# Nanobody design review: a Clostridia ribosomal protein of the L7Ae family

Target sequence: MNEKILSFLGLARRAGRLSLGFDPAVDAMIHGRSRLLLLCNDLSERSRSKILKIVERTKTETISLNISMNEVGMAIGKTSGIISVDDEGFAKKLVMLCNDMTGGN

Starting nanobody, numbered sequentially along the chain: QVQLQESGGGLVQAGGSLRLSCAASGYTFSILRMGWYRQAPGKEREFVAAIFSLGITVYADSVKGRFTISRDNAKNTVYLQMNSLKPEDTAVYYCAAATIFNLNNPYWGQGTQVTVSS

Co-folded model of the target and the binder:
């Protein structure tokens, strides 16, 4: 099921609609470009705590994926535990894909 | 602990309308997302609609154009206006909300029954 999310992230990366890693994601969130933040399931607790403080300040929608940093790296060509989706259309589709995975469990 | 209270369910004829409400209380962190899920007997719970704190709305394909989600951020209350109801919309509707503490496992309401008769 992660295959649909990973494939779509690859598309979003090629379209230039992702900010990858802590600093680019924070920049996108603070400047109002971010529409959705995605966190990999193996992000360190320290990094997760740090980014969630920015989430609370900016009110950025955030989803914890059941997807590892390595899986993201294979799909988009860069290993990252923090992914900002900077486009409303891509963000809506990713939320739908994630909700299909979490809504029944 | 966040508590969610749904209201507005009931029995309605096909083609009719209902408006569901869900009020959140007991939160200490911002509610980033509020939404609605539904579960018909013998089926898995399915996503209906969600609204982010920043106003982005997302709808399941089966309800687009018929349902409208809205949110009063001052009251942390979400609404679901359901128009052109079909018997297939019959389900228990659950309110859900997420903060930074529960991104994977949202808080859930107890549910409100919506029954659409033909």
């Amino acid at each position: 099921m992660n295959e649909k999310i990973l494939s779509f992230l690859g598309l979003a990366r090629r379209a230039g609609r992702l900010s990858l890693g802590f600093d680019p994601a924070v920049d996108a969130m603070i400047h109002g470009r971010s529409r959705l933040l995605l966190l990999c399931n193996d992000l360190s607790e320290r990094s997760r705590s740090k980014i969630l403080k920015i989430v609370e300040r900016t009110k950025t929608e955030t989803i914890s994926l059941n997807i590892s940093m390595n899986e993201v790296g294979m799909a988009i060509g860069k290993t990252s535990g923090i992914i900002s989706v900077d486009d409303e259309g891509f963000a809506k589709k990713l939320v739908m894909l994630c909700n299909d995975m979490t809504g029944g469990n | 602990q966040v508590q969610l209270q749904e209201s507005g369910g009931g029995l309605v004829q096909a083609g009719g309308s209902l408006r569901l409400s869900c009020a959140a209380s007991g939160y200490t962190f911002s509610i980033l997302r509020m939404g609605w899920y539904r579960q018909a007997p013998g089926k898995e719970r399915e996503f209906v609609a969600a609204i982010f704190s920043l106003g982005i709305t997302v709808y399941a394909d089966s309800v687009k154009g018929r349902f409208t989600i809205s949110r009063d951020n001052a009251k942390n209350t979400v609404y679901l206006q359901m128009n052109s109801l079909k018997p297939e919309d019959t389900a228990v509707y659950y309110c859900a909300a997420a903060t930074i503490f529960n991104l994977n496992n949202p808080y859930w309401g107890q549910g409100t029954q919506v029954t659409v008769s033909s």

All structures and binding outcomes here are predictions, untested by experiment.

## 1. Phe52Leu/Leu103Tyr

With Phe52Leu in CDR2 and Leu103Tyr in CDR3, the design is expected to be a weaker binder than the starting nanobody, which remains the parent. The smaller residue 52 still meets target Glu61 and Val95, perhaps covering them less fully. Tyr103 trades target Thr62 for Ile63 and Ser64. Either edit could be responsible.

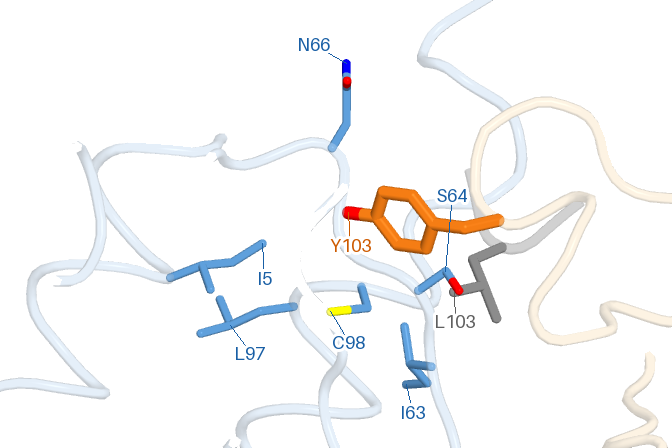
Leu103Tyr, with the old side chain gray, the new one orange, and target residues including Ile63 and Ser64 blue. These views use one predicted model apiece and draw its polar contacts as dashes; some don't hold up in repeat predictions, and the text doesn't count them.

## 2. Phe29Ser/Ala98Ile

Phe29Ser/Ala98Ile is expected to give a much stronger binder and becomes the parent. In CDR1, Ser29 replaces ring packing against target Glu56 with a backbone hydrogen bond to Lys59. In CDR3, Ile98 reaches target Met101, where alanine had no lasting contact. The nanobody repositions, and its Arg33 and Phe47 also engage Met101. Enclosing this hydrophobic methionine plausibly outweighs the hydrogen bonds lost from binder Ser30, although neither edit is tested alone.

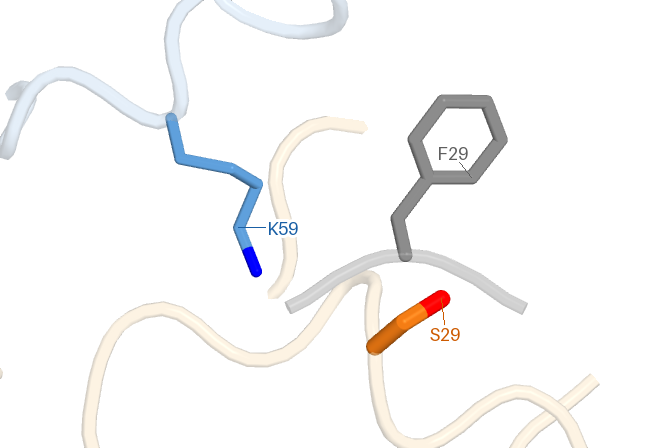
Phe29Ser beside target Lys59.

## 3. Ser29Val/Ser30Leu

A much weaker binder is expected from the CDR1 pair Ser29Val/Ser30Leu. Val29 loses the bond to target Lys59, while Leu30 lies against Glu56 and Lys59, whose charges it cannot satisfy. Binder Arg33 and Ala50 also lose contacts with target Met101, so the cost may extend beyond the edited positions.

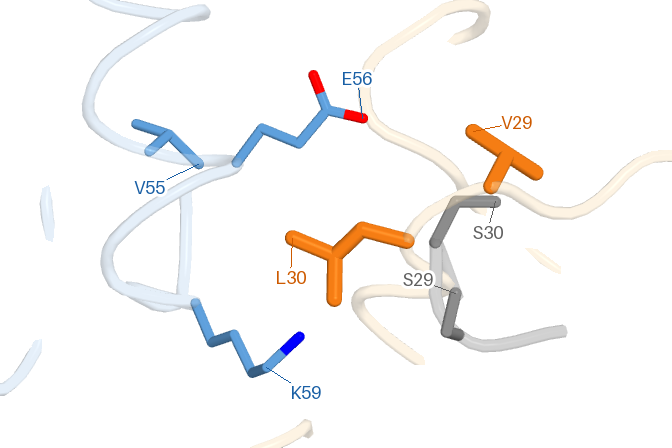
Ser29Val/Ser30Leu near target Val55, Glu56 and Lys59.

## 4. Ala97Leu/Pro106Glu

Editing CDR3 with Ala97Leu/Pro106Glu is expected to weaken binding sharply. Ala97 grazes target Met101 and Pro106 rests on Thr102, but neither replacement holds a contact. Binder Arg33 loses its bond to Met101 too. Added bulk or the loss of proline's rigidity may distort the loop.

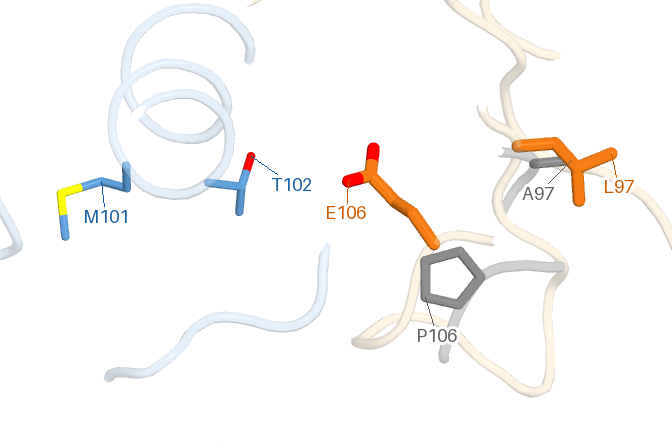
Ala97Leu/Pro106Glu with target Met101 and Thr102.

## 5. Ser53Ala/Leu103Gly

The Ser53Ala/Leu103Gly design is expected to be a weaker binder than the parent. In CDR2, Ala53 keeps the backbone hydrogen bond to target Glu61 but lacks the hydroxyl for the side-chain bond. Gly103 gives up packing against target Thr62 and Ser64 and only brushes Arg48. Both truncations may contribute.

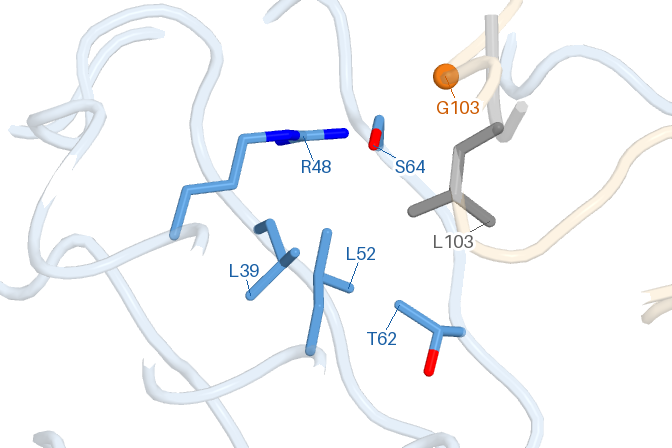
Leu103Gly among target Arg48, Thr62 and Ser64.

## 6. Ile56Pro/Leu103Ile

Ile56Pro/Leu103Ile makes for a much weaker predicted binder. In CDR2, Ile56 covers target Lys92 and Val95, whereas proline only skims Lys92. Ile103 finds target Leu52 and Ile63 but leaves Ser64. The binder moves and its Ser53 loses the backbone bond to target Glu61, possibly because proline reshapes CDR2.

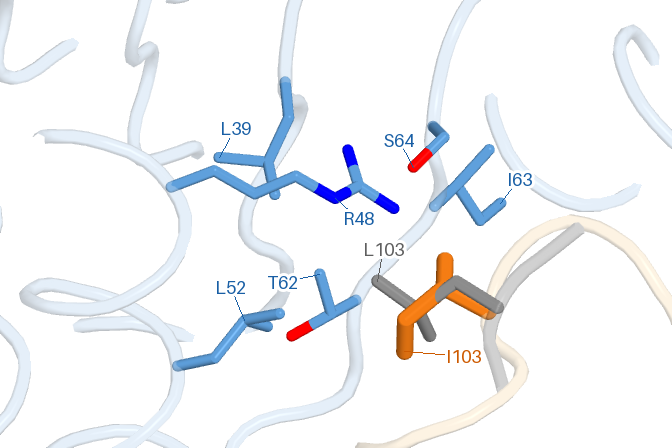
Leu103Ile near target Leu52, Thr62, Ile63 and Ser64.

## 7. Ile31Asp/Ile98Thr

Expected binding is far weaker with Ile31Asp/Ile98Thr, and the complex cannot be modelled reliably. In the parent, Ile31 of CDR1 has no persistent contact, while Ile98 lies against target Met101. A smaller, polar threonine may suit methionine poorly, but the new charge at 31 could also matter.

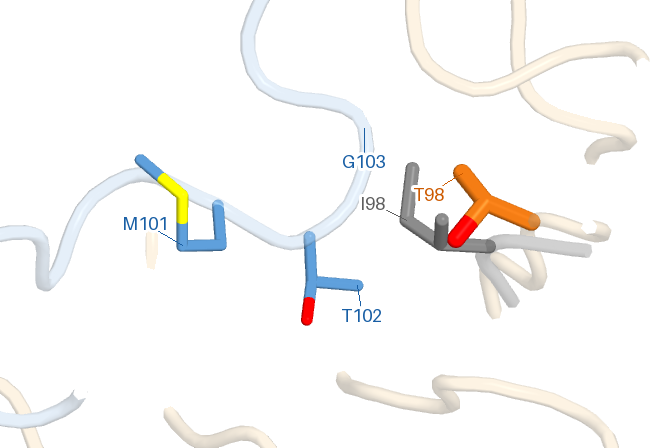
Ile98Thr with target Met101, Thr102 and Gly103.

## 8. Ser29Val/Gly35Arg

The CDR1 edits Ser29Val/Gly35Arg are expected to produce a much weaker binder. Val29 exchanges the bond to target Lys59 for packing against Glu56. Binder position 35, lightly touching target Met101 as glycine, just reaches Asn99 as arginine. The nanobody shifts, and its Arg33 and Tyr37 lose contacts with Met101, suggesting that arginine crowds the methionine's space.

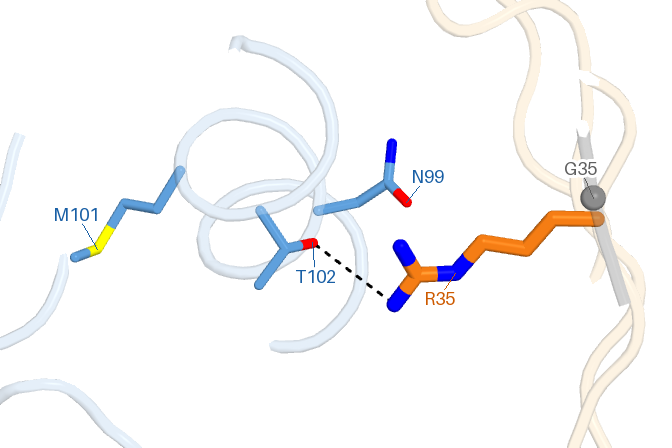
Gly35Arg beside target Asn99, Met101 and Thr102.

## 9. Leu32His/Asn104Thr

Leu32His/Asn104Thr is expected to bind about as well as the parent, which is retained. His32 in CDR1 adds hydrogen bonds to the target backbone at Thr60 and Thr62, and Thr104 in CDR3 preserves packing against target Asn105. Binder Ser29 loses its bond to target Lys59. The new bonds may merely repay the cost of removing polar groups from water.

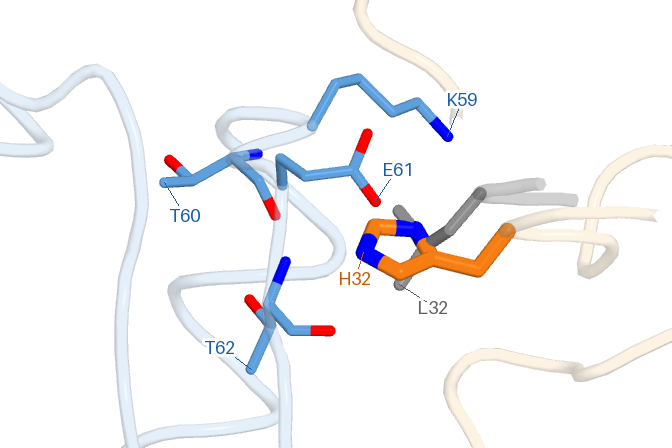
Leu32His alongside target Thr60, Glu61 and Thr62.

## 10. Phe52Trp/Ile56Trp

A stronger binder is expected from Phe52Trp/Ile56Trp, and both CDR2 edits carry forward. Trp52 keeps target Glu61 and Val95 and adds Ile63. Trp56 extends beyond target Lys92 and Val95 to Arg35, Ala91 and Glu88, hydrogen bonding to the last. Broad indole rings, each with a hydrogen-bond donor, seem to suit this mixed polar and nonpolar surface, even though binder Ser29 releases target Lys59.

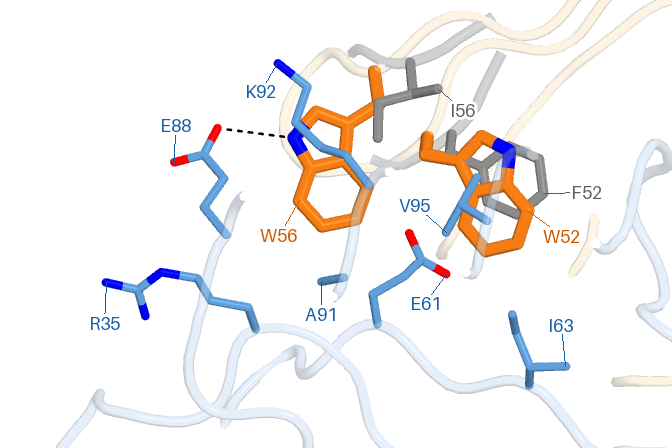
Phe52Trp/Ile56Trp with target Glu61, Ile63, Glu88, Lys92 and Val95.

## 11. Tyr27His/Arg33Tyr

With Tyr27His/Arg33Tyr in CDR1, the design is expected to be a far weaker binder, and no dependable placement emerges. The parent's Tyr27 hydrogen bonds to target Glu56. Its Arg33 forms a salt bridge with target Glu61 and bonds to the backbone of Thr62 and Met101. Tyrosine cannot reproduce that charged network, making this the likelier cause, though the edits are not separated.

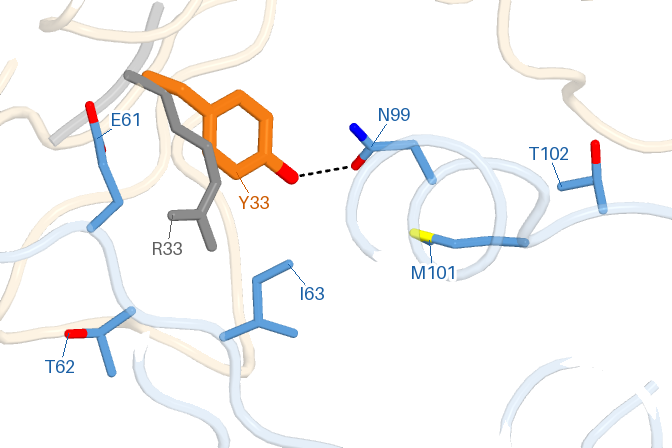
Arg33Tyr near target Glu61, Thr62 and Met101.

## 12. Trp52Arg/Trp56Thr

Trp52Arg/Trp56Thr is expected to weaken binding greatly, leaving the binder's position uncertain. The edits remove both rings from the target surface around Ile63, Lys92 and Val95. A flexible, charged arginine and a short threonine probably cannot replace that coverage.

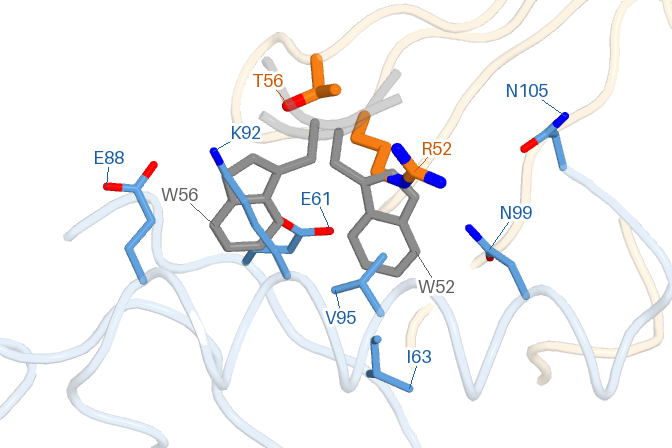
Trp52Arg/Trp56Thr with target Glu61, Ile63, Glu88, Lys92 and Val95.

## 13. Leu54Arg/Ile100Phe

The Leu54Arg/Ile100Phe design is expected to be a stronger binder and takes over as parent. In CDR2, Leu54 hardly reaches target Arg35, whereas Arg54 lies against it and forms a salt bridge with Glu88, which may offset repulsion between the arginines. In CDR3, Phe100 adds target Val55 to the existing Glu56 contact. Binder Ser29 also regains its bond to target Lys59. The gain could come from either edit or both.

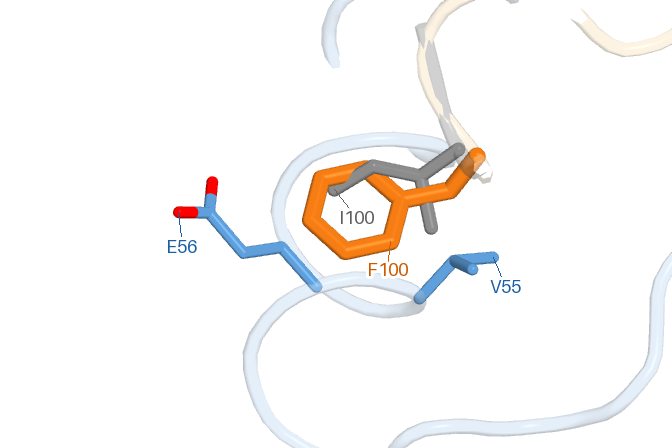
Ile100Phe beside target Val55 and Glu56.

## 14. Ser30His/Ala96Asp

Much weaker binding is expected with Ser30His/Ala96Asp. Binder position 30 has no stable contact before or after. At the base of CDR3, Ala96 sits against target Met101, but aspartate loses that contact and the nanobody moves. A charge is probably unwelcome in this nonpolar pocket.

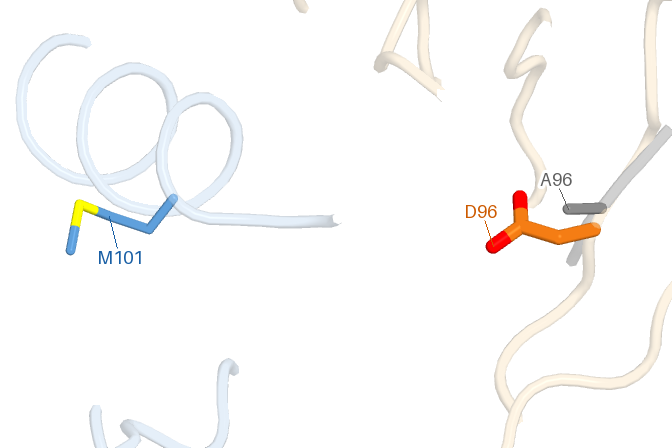
Ala96Asp with target Met101.

## 15. Ala96Phe/Phe100Ser

Ala96Phe/Phe100Ser is expected to yield a far weaker binder. Phe96 loses target Met101 despite being hydrophobic, and the binder settles differently, suggesting that position 96 has little spare room. Ser100 hydrogen bonds to target Glu56 but gives up the ring's packing against Val55 and Glu56, which may add to the loss.

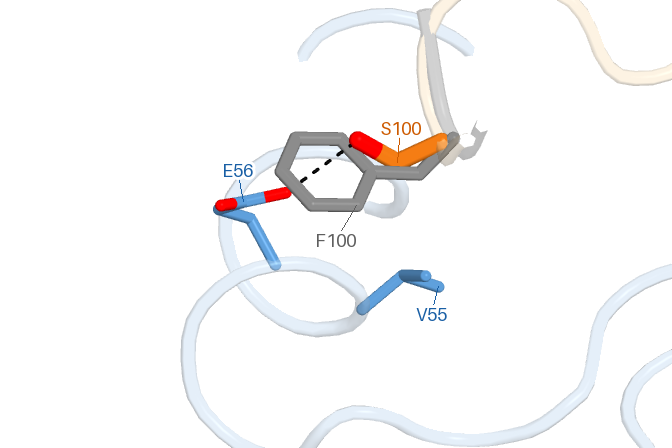
Phe100Ser near target Val55 and Glu56.

## 16. Ser53Val/Tyr59His

The CDR2 pair Ser53Val/Tyr59His is expected to make a weaker binder than the parent. Val53 retains packing and a backbone bond with target Glu61 but loses the side-chain bond. Binder position 59 only grazes target Asn99 either way. As with alanine in design 5, the missing hydroxyl is a plausible cause.

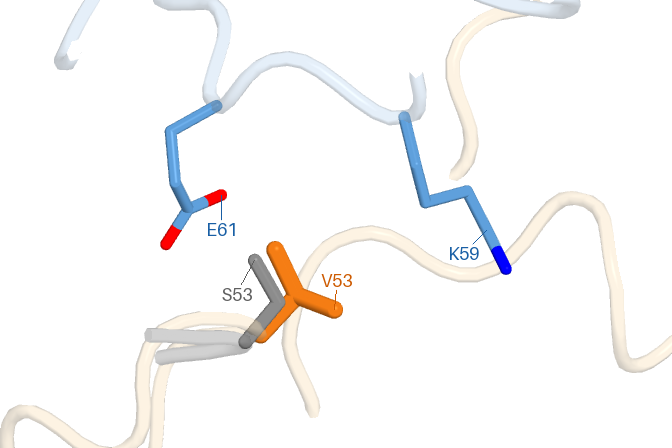
Ser53Val beside target Lys59 and Glu61.

## The resulting binder

Design 13 is the best overall and is expected to be a much stronger binder than the start, with a confidently modelled interface. It carries Phe29Ser/Phe52Trp/Leu54Arg/Ile56Trp/Ala98Ile/Ile100Phe.

Final sequence: QVQLQESGGGLVQAGGSLRLSCAASGYTSSILRMGWYRQAPGKEREFVAAIWSRGWTVYADSVKGRFTISRDNAKNTVYLQMNSLKPEDTAVYYCAAITFFNLNNPYWGQGTQVTVSS

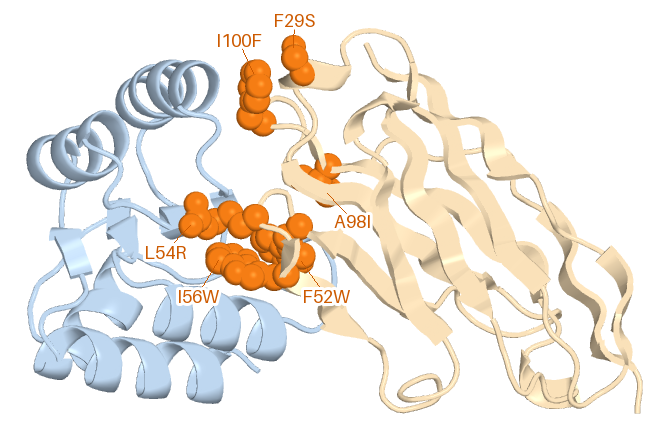
The final complex, with the target pale blue, the binder pale orange and side chains that differ from the start as orange spheres.

## What this target wants from a binder

Because every edit comes paired, preferences at single positions are inferences. Above all, the predictions favor a snug, largely nonpolar pocket for target Met101, lined by binder Tyr37, Phe47, Ala50, Ala96 and Ile98, with Gly35 leaving room. Binder Arg33 links this pocket to target Glu61 and Thr62, and the Ser53 hydroxyl gives Glu61 another polar partner.

Around that core, they favor large aromatics at binder positions 52 and 56 over target Val95, arginine at 54 near Glu88, and phenylalanine at 100 against Val55 and Glu56. The binder's small Ser29, along with Leu103 and Pro106, is worth keeping. Predicted binding falls in designs that put bulk or charge at binder positions 35 or 96, replace Arg33 or Ser53, or remove the CDR2 tryptophans. New hydrogen bonds to target Glu56 do not rescue designs that loosen the hold on Met101.